Designing a nanobody against a Janibacter DUF4878 protein

The target is a DUF4878 domain-containing protein from Janibacter, possibly one domain of it: MKKIATIIAASALTIGLAGCGGGNDAEKTVETFGQALKDKDFKTVCDTIDPELVKTIEAGSPDGQSCADAMKASEDELTGEIGEDDEINIVKSEIAEDEKTATVTVKNKDDKEQDIKLKKVEDSWKITF

The starting nanobody, numbered sequentially along its chain, is: QVQLQESGGGLVQAGGSLRLSCAASGRVFFIIMTGWFRQAPGTEREFVAAIETHGGGTYYADSVKGRFTISIDKAKNTVYLQMNSLKPEDTAVYYCAAASLLSFLGSFLYWGQGTQVTVSS

Structure prediction before any mutation:
Amino acid sequence: MKKIATIIAASALTIGLAGCGGGNDAEKTVETFGQALKDKDFKTVCDTIDPELVKTIEAGSPDGQSCADAMKASEDELTGEIGEDDEINIVKSEIAEDEKTATVTVKNKDDKEQDIKLKKVEDSWKITF
Amino acid sequence: QVQLQESGGGLVQAGGSLRLSCAASGRVFFIIMTGWFRQAPGTEREFVAAIETHGGGTYYADSVKGRFTISIDKAKNTVYLQMNSLKPEDTAVYYCAAASLLSFLGSFLYWGQGTQVTVSS
């Protein structure tokens, strides 16, 4: 337990790793995405995903709807799968050596792990699918 | 609203092949992953394969690796499951399922009605 707490805690300054207790920027993007879905903050959802996916959503939407407006128009598809106890539970993350791609592993409420892929776009991490 | 329609099931001899199709309609541009699940009578539904709609990543259950191939035709909004070297234990109802961007972390919320695959010895 004591050794695990030292390794895990980002505040272990002798280790100095920002990803140990506070998460890294890729993890923060995943947390922001999940919270935005819960809050129905569709502007933030669209800001956290791959801009190419945003373009696809907008191209498929009538009359030049923004990504956020298209999601708002489809919000009845939020069936309540994101409940109050569906917190994002980040298990680990891996950032590639070139710092252009990352994988964040989360557990869902069924205790199953799922990998979320990200890429860096203009100094920001964006979720890819 | 997304609707999924499976096709391509049927009766086939062991060692044979079938190709299942899953056509998606409705507000399909939010779909981020499509997969196949199967259920034999008296068993739990089990994962077979899935494909990421945009990234192209594929995932397979160990029991089908090397025999089944999942693919996507984005222009037709259709996902295929090519099933080769079929065995009697592959006999099941096969369900197409899809996860939407709006269904947190890729949960499969949309399900087809299922298509029967029967492999005779």
């Amino acid at each position: 337990m004591k050794k695990i707490a030292t390794i895990i805690a980002a505040s272990a300054l002798t280790i100095g790793l920002a990803g140990c207790g506070g998460g890294n920027d890729a993890e923060k993007t995943v947390e922001t995405f999940g919270q935005a879905l819960k809050d129905k903050d569709f502007k933030t959802v669209c800001d956290t995903i791959d801009p190419e996916l945003v373009k696809t959503i907008e191209a498929g939407s009538p009359d030049g709807q923004s990504c956020a407006d298209a999601m708002k128009a489809s919000e009845d598809e939020l069936t309540g799968e994101i409940g109050e106890d569906d917190e994002i539970n980040i298990v680990k993350s891996e950032i590639a050596e070139d710092e252009k791609t990352a994988t964040v592993t989360v557990k869902n409420k069924d205790d199953k792990e799922q990998d979320i892929k990200l890429k860096k776009v203009e100094d920001s991490w964006k979720i890819t699918f | 609203q997304v609707q999924l329609q499976e096709s391509g099931g049927g009766l086939v001899q062991a060692g044979g092949s079938l190709r299942l199709s899953c056509a998606a309609s409705g507000r399909v541009f939010f779909i981020i992953m499509t997969g196949w699940f199967r259920q034999a009578p008296g068993t739990e539904r089990e994962f077979v394969a899935a494909i990421e709609t945009h990234g192209g990543g594929t995932y397979y259950a160990d029991s089908v690796k090397g025999r089944f191939t999942i693919s996507i035709d984005k222009a037709k909004n259709t996902v295929y499951l090519q099933m080769n070297s079929l065995k009697p234990e592959d006999t099941a109802v096969y369900y197409c399922a899809a996860a939407s961007l709006l269904s947190f972390l890729g949960s499969f919320l949309y399900w087809g009605q299922g298509t029967q695959v029967t492999v005779s010895s």

All structures and binding outcomes here are computational predictions, and none has been measured.

1. We begin with two substitutions in the binder, Ile32Leu in CDR1 and Ser100Arg in CDR3, and together they are predicted to be harmful. In the starting design, our first parent, Ile32 rests against the target's Phe129, while Ser100 has no lasting contact. The variant cannot be placed reliably, so we cannot tell whether the fault lies with leucine's different branching or the long, charged arginine. We keep the parent.

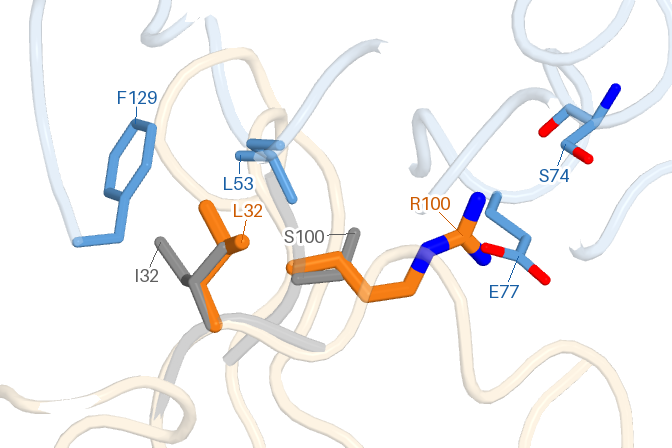
Ile32Leu and Ser100Arg are overlaid on the parent's pose, with old side chains gray, new ones orange, and target Leu53, Ser74, Glu77 and Phe129 blue. In every panel, a dashed line is a polar contact in that particular model; the discussion ignores those that don't recur across predictions.

2. Next come Phe30Tyr in CDR1 and Phe104Ile in CDR3. This variant is predicted to bind worse, and we set it aside. The parent's Phe30 nestles among target Ile57, Ala70, Met71 and Ser74, and its Phe104 meets target Gly34, Leu37 and Ile88. A hydroxyl may be unwelcome in the largely nonpolar surroundings of position 30, but without a dependable model of the variant we cannot separate the two changes.

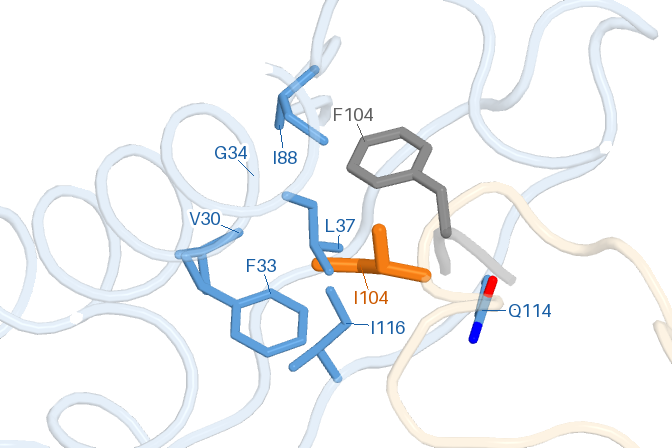
Phe104Ile is shown with target residues including Phe33, Gly34, Leu37 and Ile88.

3. Phe29Tyr and Ile32Val, both in CDR1, are together predicted to be beneficial. Where Phe29 touches only the target's Ile57, tyrosine also reaches its Gly60 and Ser61, where a helix runs into a loop. Valine, one carbon smaller than isoleucine, preserves the contact with target Phe129, and the binder's Phe104 gains a backbone hydrogen bond to target Gln114. A ring with a polar tip plausibly suits that helix end, though either substitution could be responsible. Both pass into the new parent.

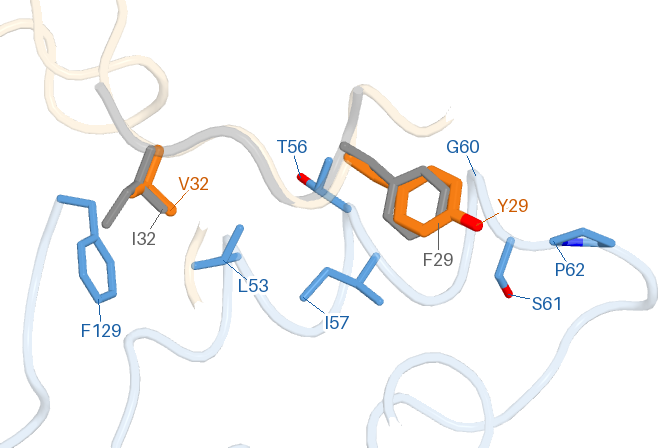
Phe29Tyr and Ile32Val appear with target Ile57, Gly60, Ser61 and Phe129.

4. This round pairs Arg27Asn in CDR1 with Phe108Tyr in CDR3, and it is predicted to destabilize the complex severely. Binder Arg27 makes a hydrogen bond to target Ser74 and a salt bridge with target Glu77, while binder Phe108 leans on target Ile8. Short, neutral asparagine cannot form that salt bridge, which may be part of the cost, although no trustworthy pose emerges. The parent stays.

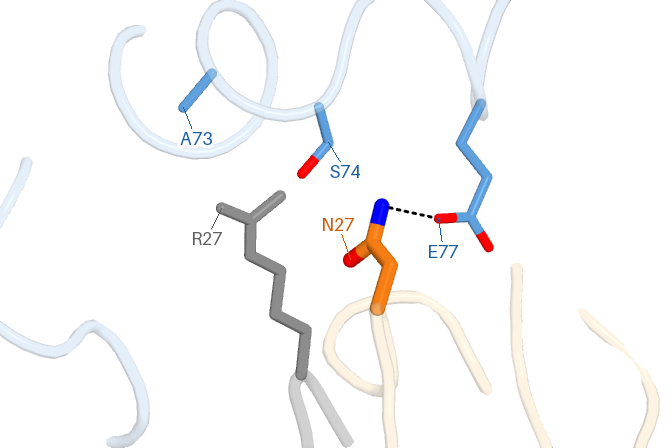
Arg27Asn is drawn beside target Ala73, Ser74 and Glu77.

5. With Val32Trp in CDR1 and Ser107His in CDR3, the nanobody is predicted to bind far worse. The parent's Val32 sits against target Phe129, and its Ser107 only grazes target Ile4 and Thr6. Both replacements add bulk, and an indole in place of valine could well crowd the interface. That remains an inference, since the variant finds no convincing position on the target. We keep neither substitution.

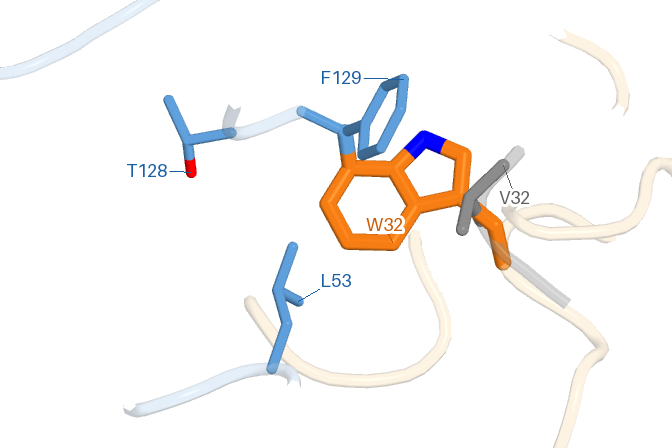
Val32Trp is shown near target Leu53, Thr128 and Phe129.

6. Ser103Arg and Gly106Glu put two charges into CDR3, and the pair is predicted to be helpful. Binder residue 103 moves its contact from target Glu81 to Glu77. Residue 106 trades backbone hydrogen bonds to target Thr6 and Gln114 for packing against Glu81, bringing like charges together. Elsewhere, binder Arg27 gains packing against target Ser74, while binder Phe104 and Leu109 lose target Phe129 and Glu81, respectively. These contacts do not readily explain the gain, but the variant becomes the parent.

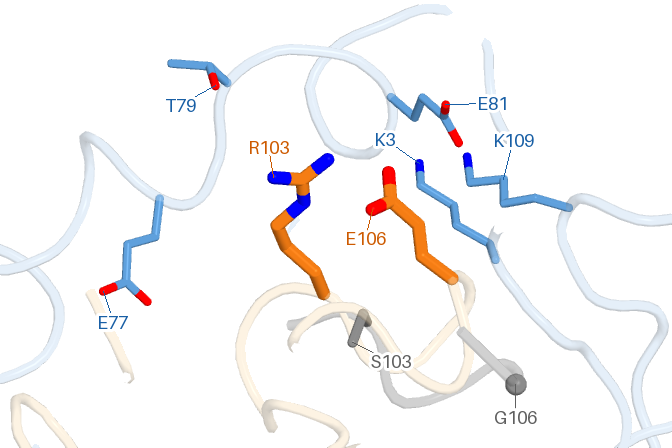
Ser103Arg and Gly106Glu are shown with the old binder overlaid on the new pose, near target Glu77, Thr79, Glu81 and Lys109.

7. Staying in CDR3, we try Ser100Gly with Phe104Asp, a combination predicted to be strongly deleterious. The parent's Ser100 merely brushes target Glu77, but its Phe104 lies against target Phe33, Leu37 and Ile116. Burying a carboxylate among those nonpolar side chains would be costly, and glycine may also loosen the loop. There is no reliable pose to check either idea, and the parent is unchanged.

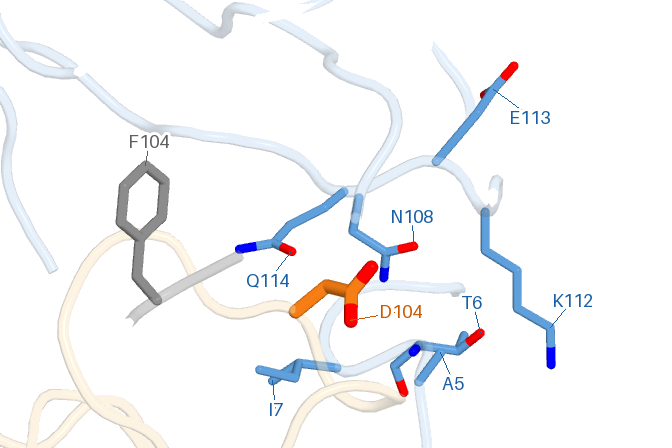
Phe104Asp is overlaid on the parent's pose, with target Thr6, Ile7, Asn108 and Gln114 among the residues drawn.

8. Phe30Ser in CDR1 and Leu105Asp in CDR3 are predicted to be very harmful together. In the parent, Phe30 covers the patch around target Ile57 and Met71. Leu105 touches target Ile88 and Lys109, and shares a backbone hydrogen bond with the latter. The variant has no well-defined binding mode, probably because two hydrophobic contacts give way to small polar or charged groups at once. We discard it.

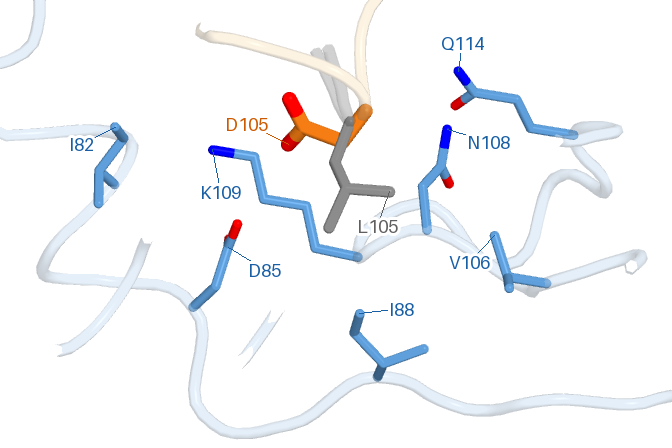
Leu105Asp appears among target Ile82, Asp85, Ile88, Val106 and Lys109.

9. Arg27Asn returns, now with Ser107Ala in CDR3, and the result is predicted to bind worse. The parent's Arg27 forms salt bridges with target Asp76 and Glu77 and also contacts Ala73 and Ser74 on that helix, whereas asparagine manages only a hydrogen bond to Glu77. Alanine gives up Ser107's contact with target Ile7 and its hydrogen bond to target Asn108. Binder Phe104 regains target Phe129, but the polar losses seem to outweigh that, and we retain the parent.

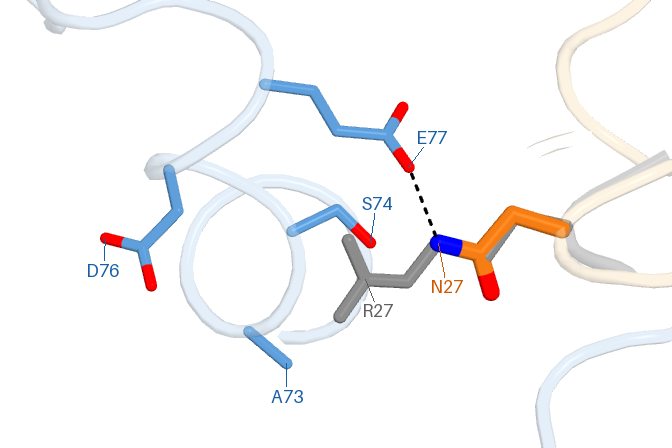
Arg27Asn is shown with target Ala73, Ser74, Asp76 and Glu77.

10. Here we combine Tyr29Ile in CDR1 with Arg103Lys in CDR3, and the effect is predicted to be neutral. Tyrosine spans target Ile57, Gly60, Ser61 and Pro62, of which isoleucine keeps only Gly60. Lysine exchanges arginine's contact with target Glu77 for packing against Glu81 and a salt bridge with Glu84. Target Glu81 also regains binder Leu109 and is no longer close to binder Glu106. Gains in one loop may offset losses in the other, and the parent stands.

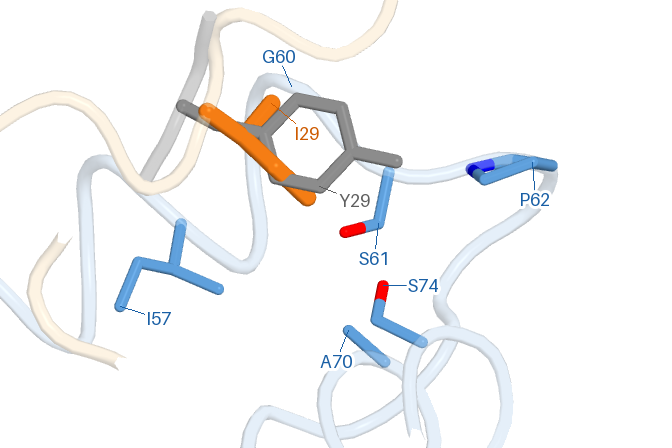
Tyr29Ile is drawn with target Ile57, Gly60, Ser61 and Pro62.

11. Glu52Arg in CDR2 and the reversion Glu106Gly in CDR3 are jointly predicted to be harmless, though no improvement. Arg52 loses glutamate's salt bridge with target Lys117, but lies along that lysine and Phe129 and hydrogen-bonds to the target backbone at Asp115 and Phe129. Gly106 removes the like-charge pairing with target Glu81 and bonds through its backbone to target Gln114. The pose shifts, costing contacts that include binder Gly55's backbone hydrogen bond with Phe129. It looks like an even trade, so we keep the parent.

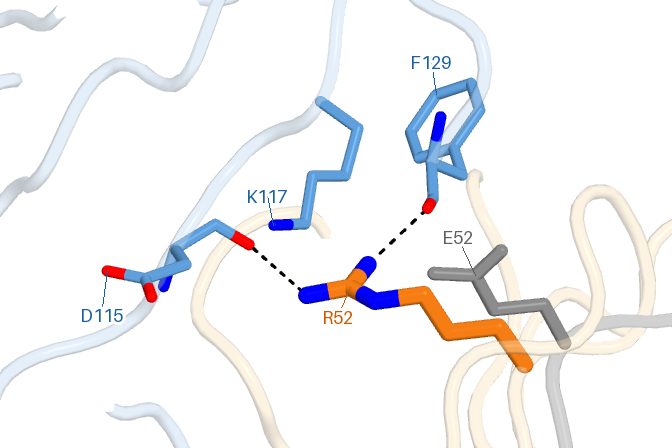
Glu52Arg appears beside target Asp115, Lys117 and Phe129.

12. Leu101Val and Phe104Ile, both in CDR3, are predicted to stabilize the complex greatly. Val101 keeps target Phe33 and Phe129, exchanging Ile49 and Met71 for Leu53. Ile104 keeps target Phe33 and the backbone bond to Gln114, exchanging Leu37 and Ile116 for Phe129. Binder Val32 now reaches target Leu53, binder Leu105 reaches Phe33, and binder Ser107 bonds to Gln114, although binder Leu102 loses target Leu78.
Smaller branched side chains may seat the loop better around the two target rings. Phe104Ile also features in round 2, so its partner or the surrounding sequence evidently matters. We adopt both substitutions.

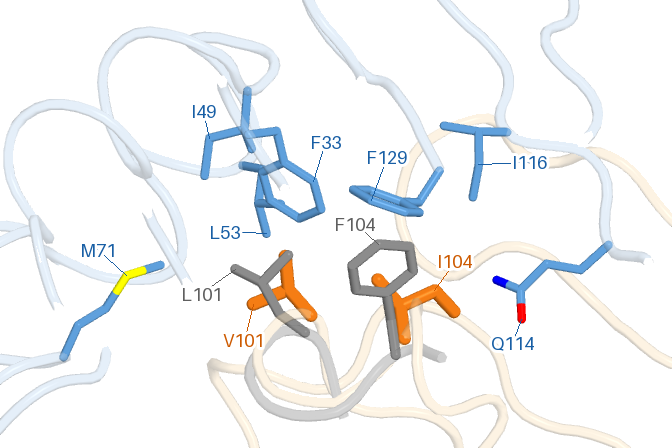
Leu101Val and Phe104Ile are shown with target Phe33, Leu53, Gln114 and Phe129.

13. We now try Gly56Asp in CDR2 with Leu105Phe in CDR3, and the variant is predicted to bind much worse. Leu105 touches target Phe33 and Ile116, and phenylalanine adds Ile88 and Val106. Binder Glu106 gains a hydrogen bond to the backbone of target Glu81, but binder Ser107 loses its bonds to target Asn108 and Gln114, perhaps because the ring displaces the loop. Position 56 has no stable contact either way, so its contribution is unclear. The parent remains.

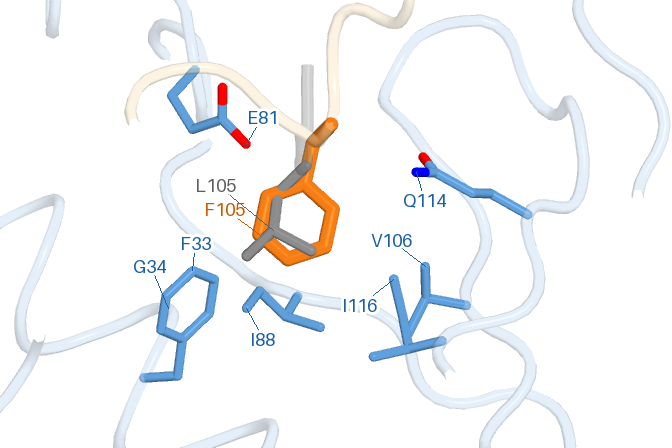
Leu105Phe is drawn among target Phe33, Ile88, Val106 and Ile116.

14. Pairing Leu105Phe with Phe108Tyr, also in CDR3, is predicted to be deleterious. Neither ring at binder position 108 holds on to the target. Phe105 adds target Leu37, Ile88 and Val106 to leucine's contacts, and binder Arg103 picks up target Leu78. Yet the hydrogen bonds from binder Ser107 vanish again, and the extra packing apparently fails to compensate. We carry neither change forward.

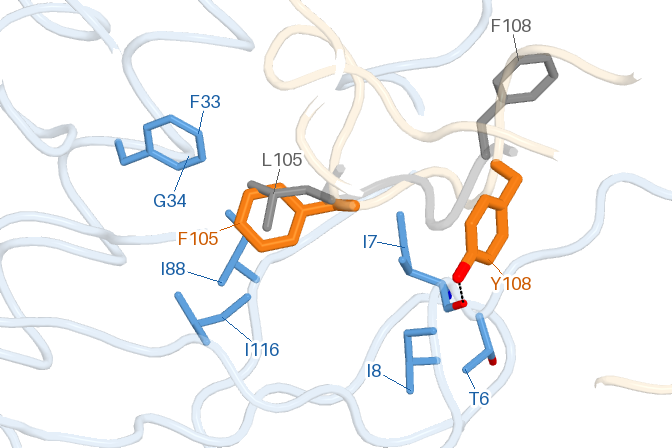
Leu105Phe and Phe108Tyr appear with target Ile8, Phe33, Ile88 and Ile116.

15. Ala99Ile in CDR3 accompanies Leu105Phe in this round, and the two are predicted to destabilize the complex. Binder position 99 has no persistent target contact before or after. Phe105 keeps target Phe33 and trades Ile116 for Ile82, Ile88 and Val106, while binder Ser107 loses the same hydrogen bonds. Seeing this with three different partners points to the phenylalanine, although it is never tested alone. The parent stays.

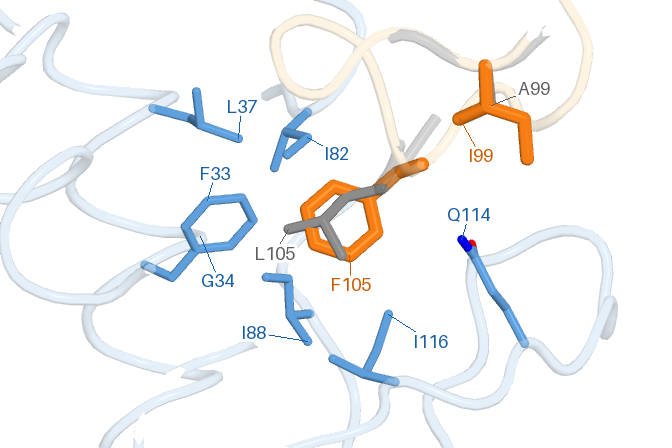
Leu105Phe and Ala99Ile are shown with target Phe33, Ile82, Ile88 and Ile116.

The best design is the one from round 12, which is predicted to bind far better than the start. It carries Phe29Tyr, Ile32Val, Leu101Val, Ser103Arg, Phe104Ile and Gly106Glu, and its sequence is: QVQLQESGGGLVQAGGSLRLSCAASGRVYFIVMTGWFRQAPGTEREFVAAIETHGGGTYYADSVKGRFTISIDKAKNTVYLQMNSLKPEDTAVYYCAAASVLRILESFLYWGQGTQVTVSS

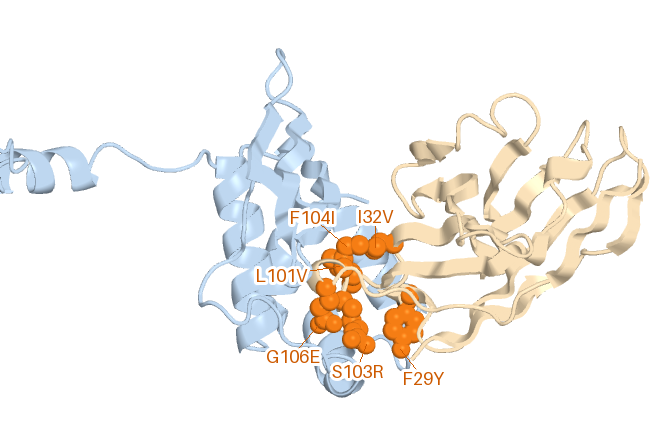
The whole final complex shows the target in pale blue, the binder in pale orange, and side chains that differ from the start as orange spheres.

So what does this target want? The predictions favor compact aliphatic side chains around its Phe33, Leu53 and Phe129, supplied by the binder's Val32, Val101, Ile104 and Leu105. Alongside, they favor keeping binder Phe30 against target Ile57 and Met71. Binder Tyr29 covers the neighboring helix end, though isoleucine is tolerated there when paired with Lys103.

Among polar contacts, they favor a long positive side chain at binder position 27, facing target Asp76 and Glu77, and a small hydrogen-bonding one at 107, facing target Asn108 and Gln114. Binder positions 52, 103 and 106 look more accommodating.

Because substitutions always come in pairs, the cautions are inferences. The predictions argue against aspartate at binder positions 104 and 105, large rings at 32 and 105, and added polarity at 30. They also disfavor extra hydrophobic contact that comes at the expense of the loop's hydrogen bonds.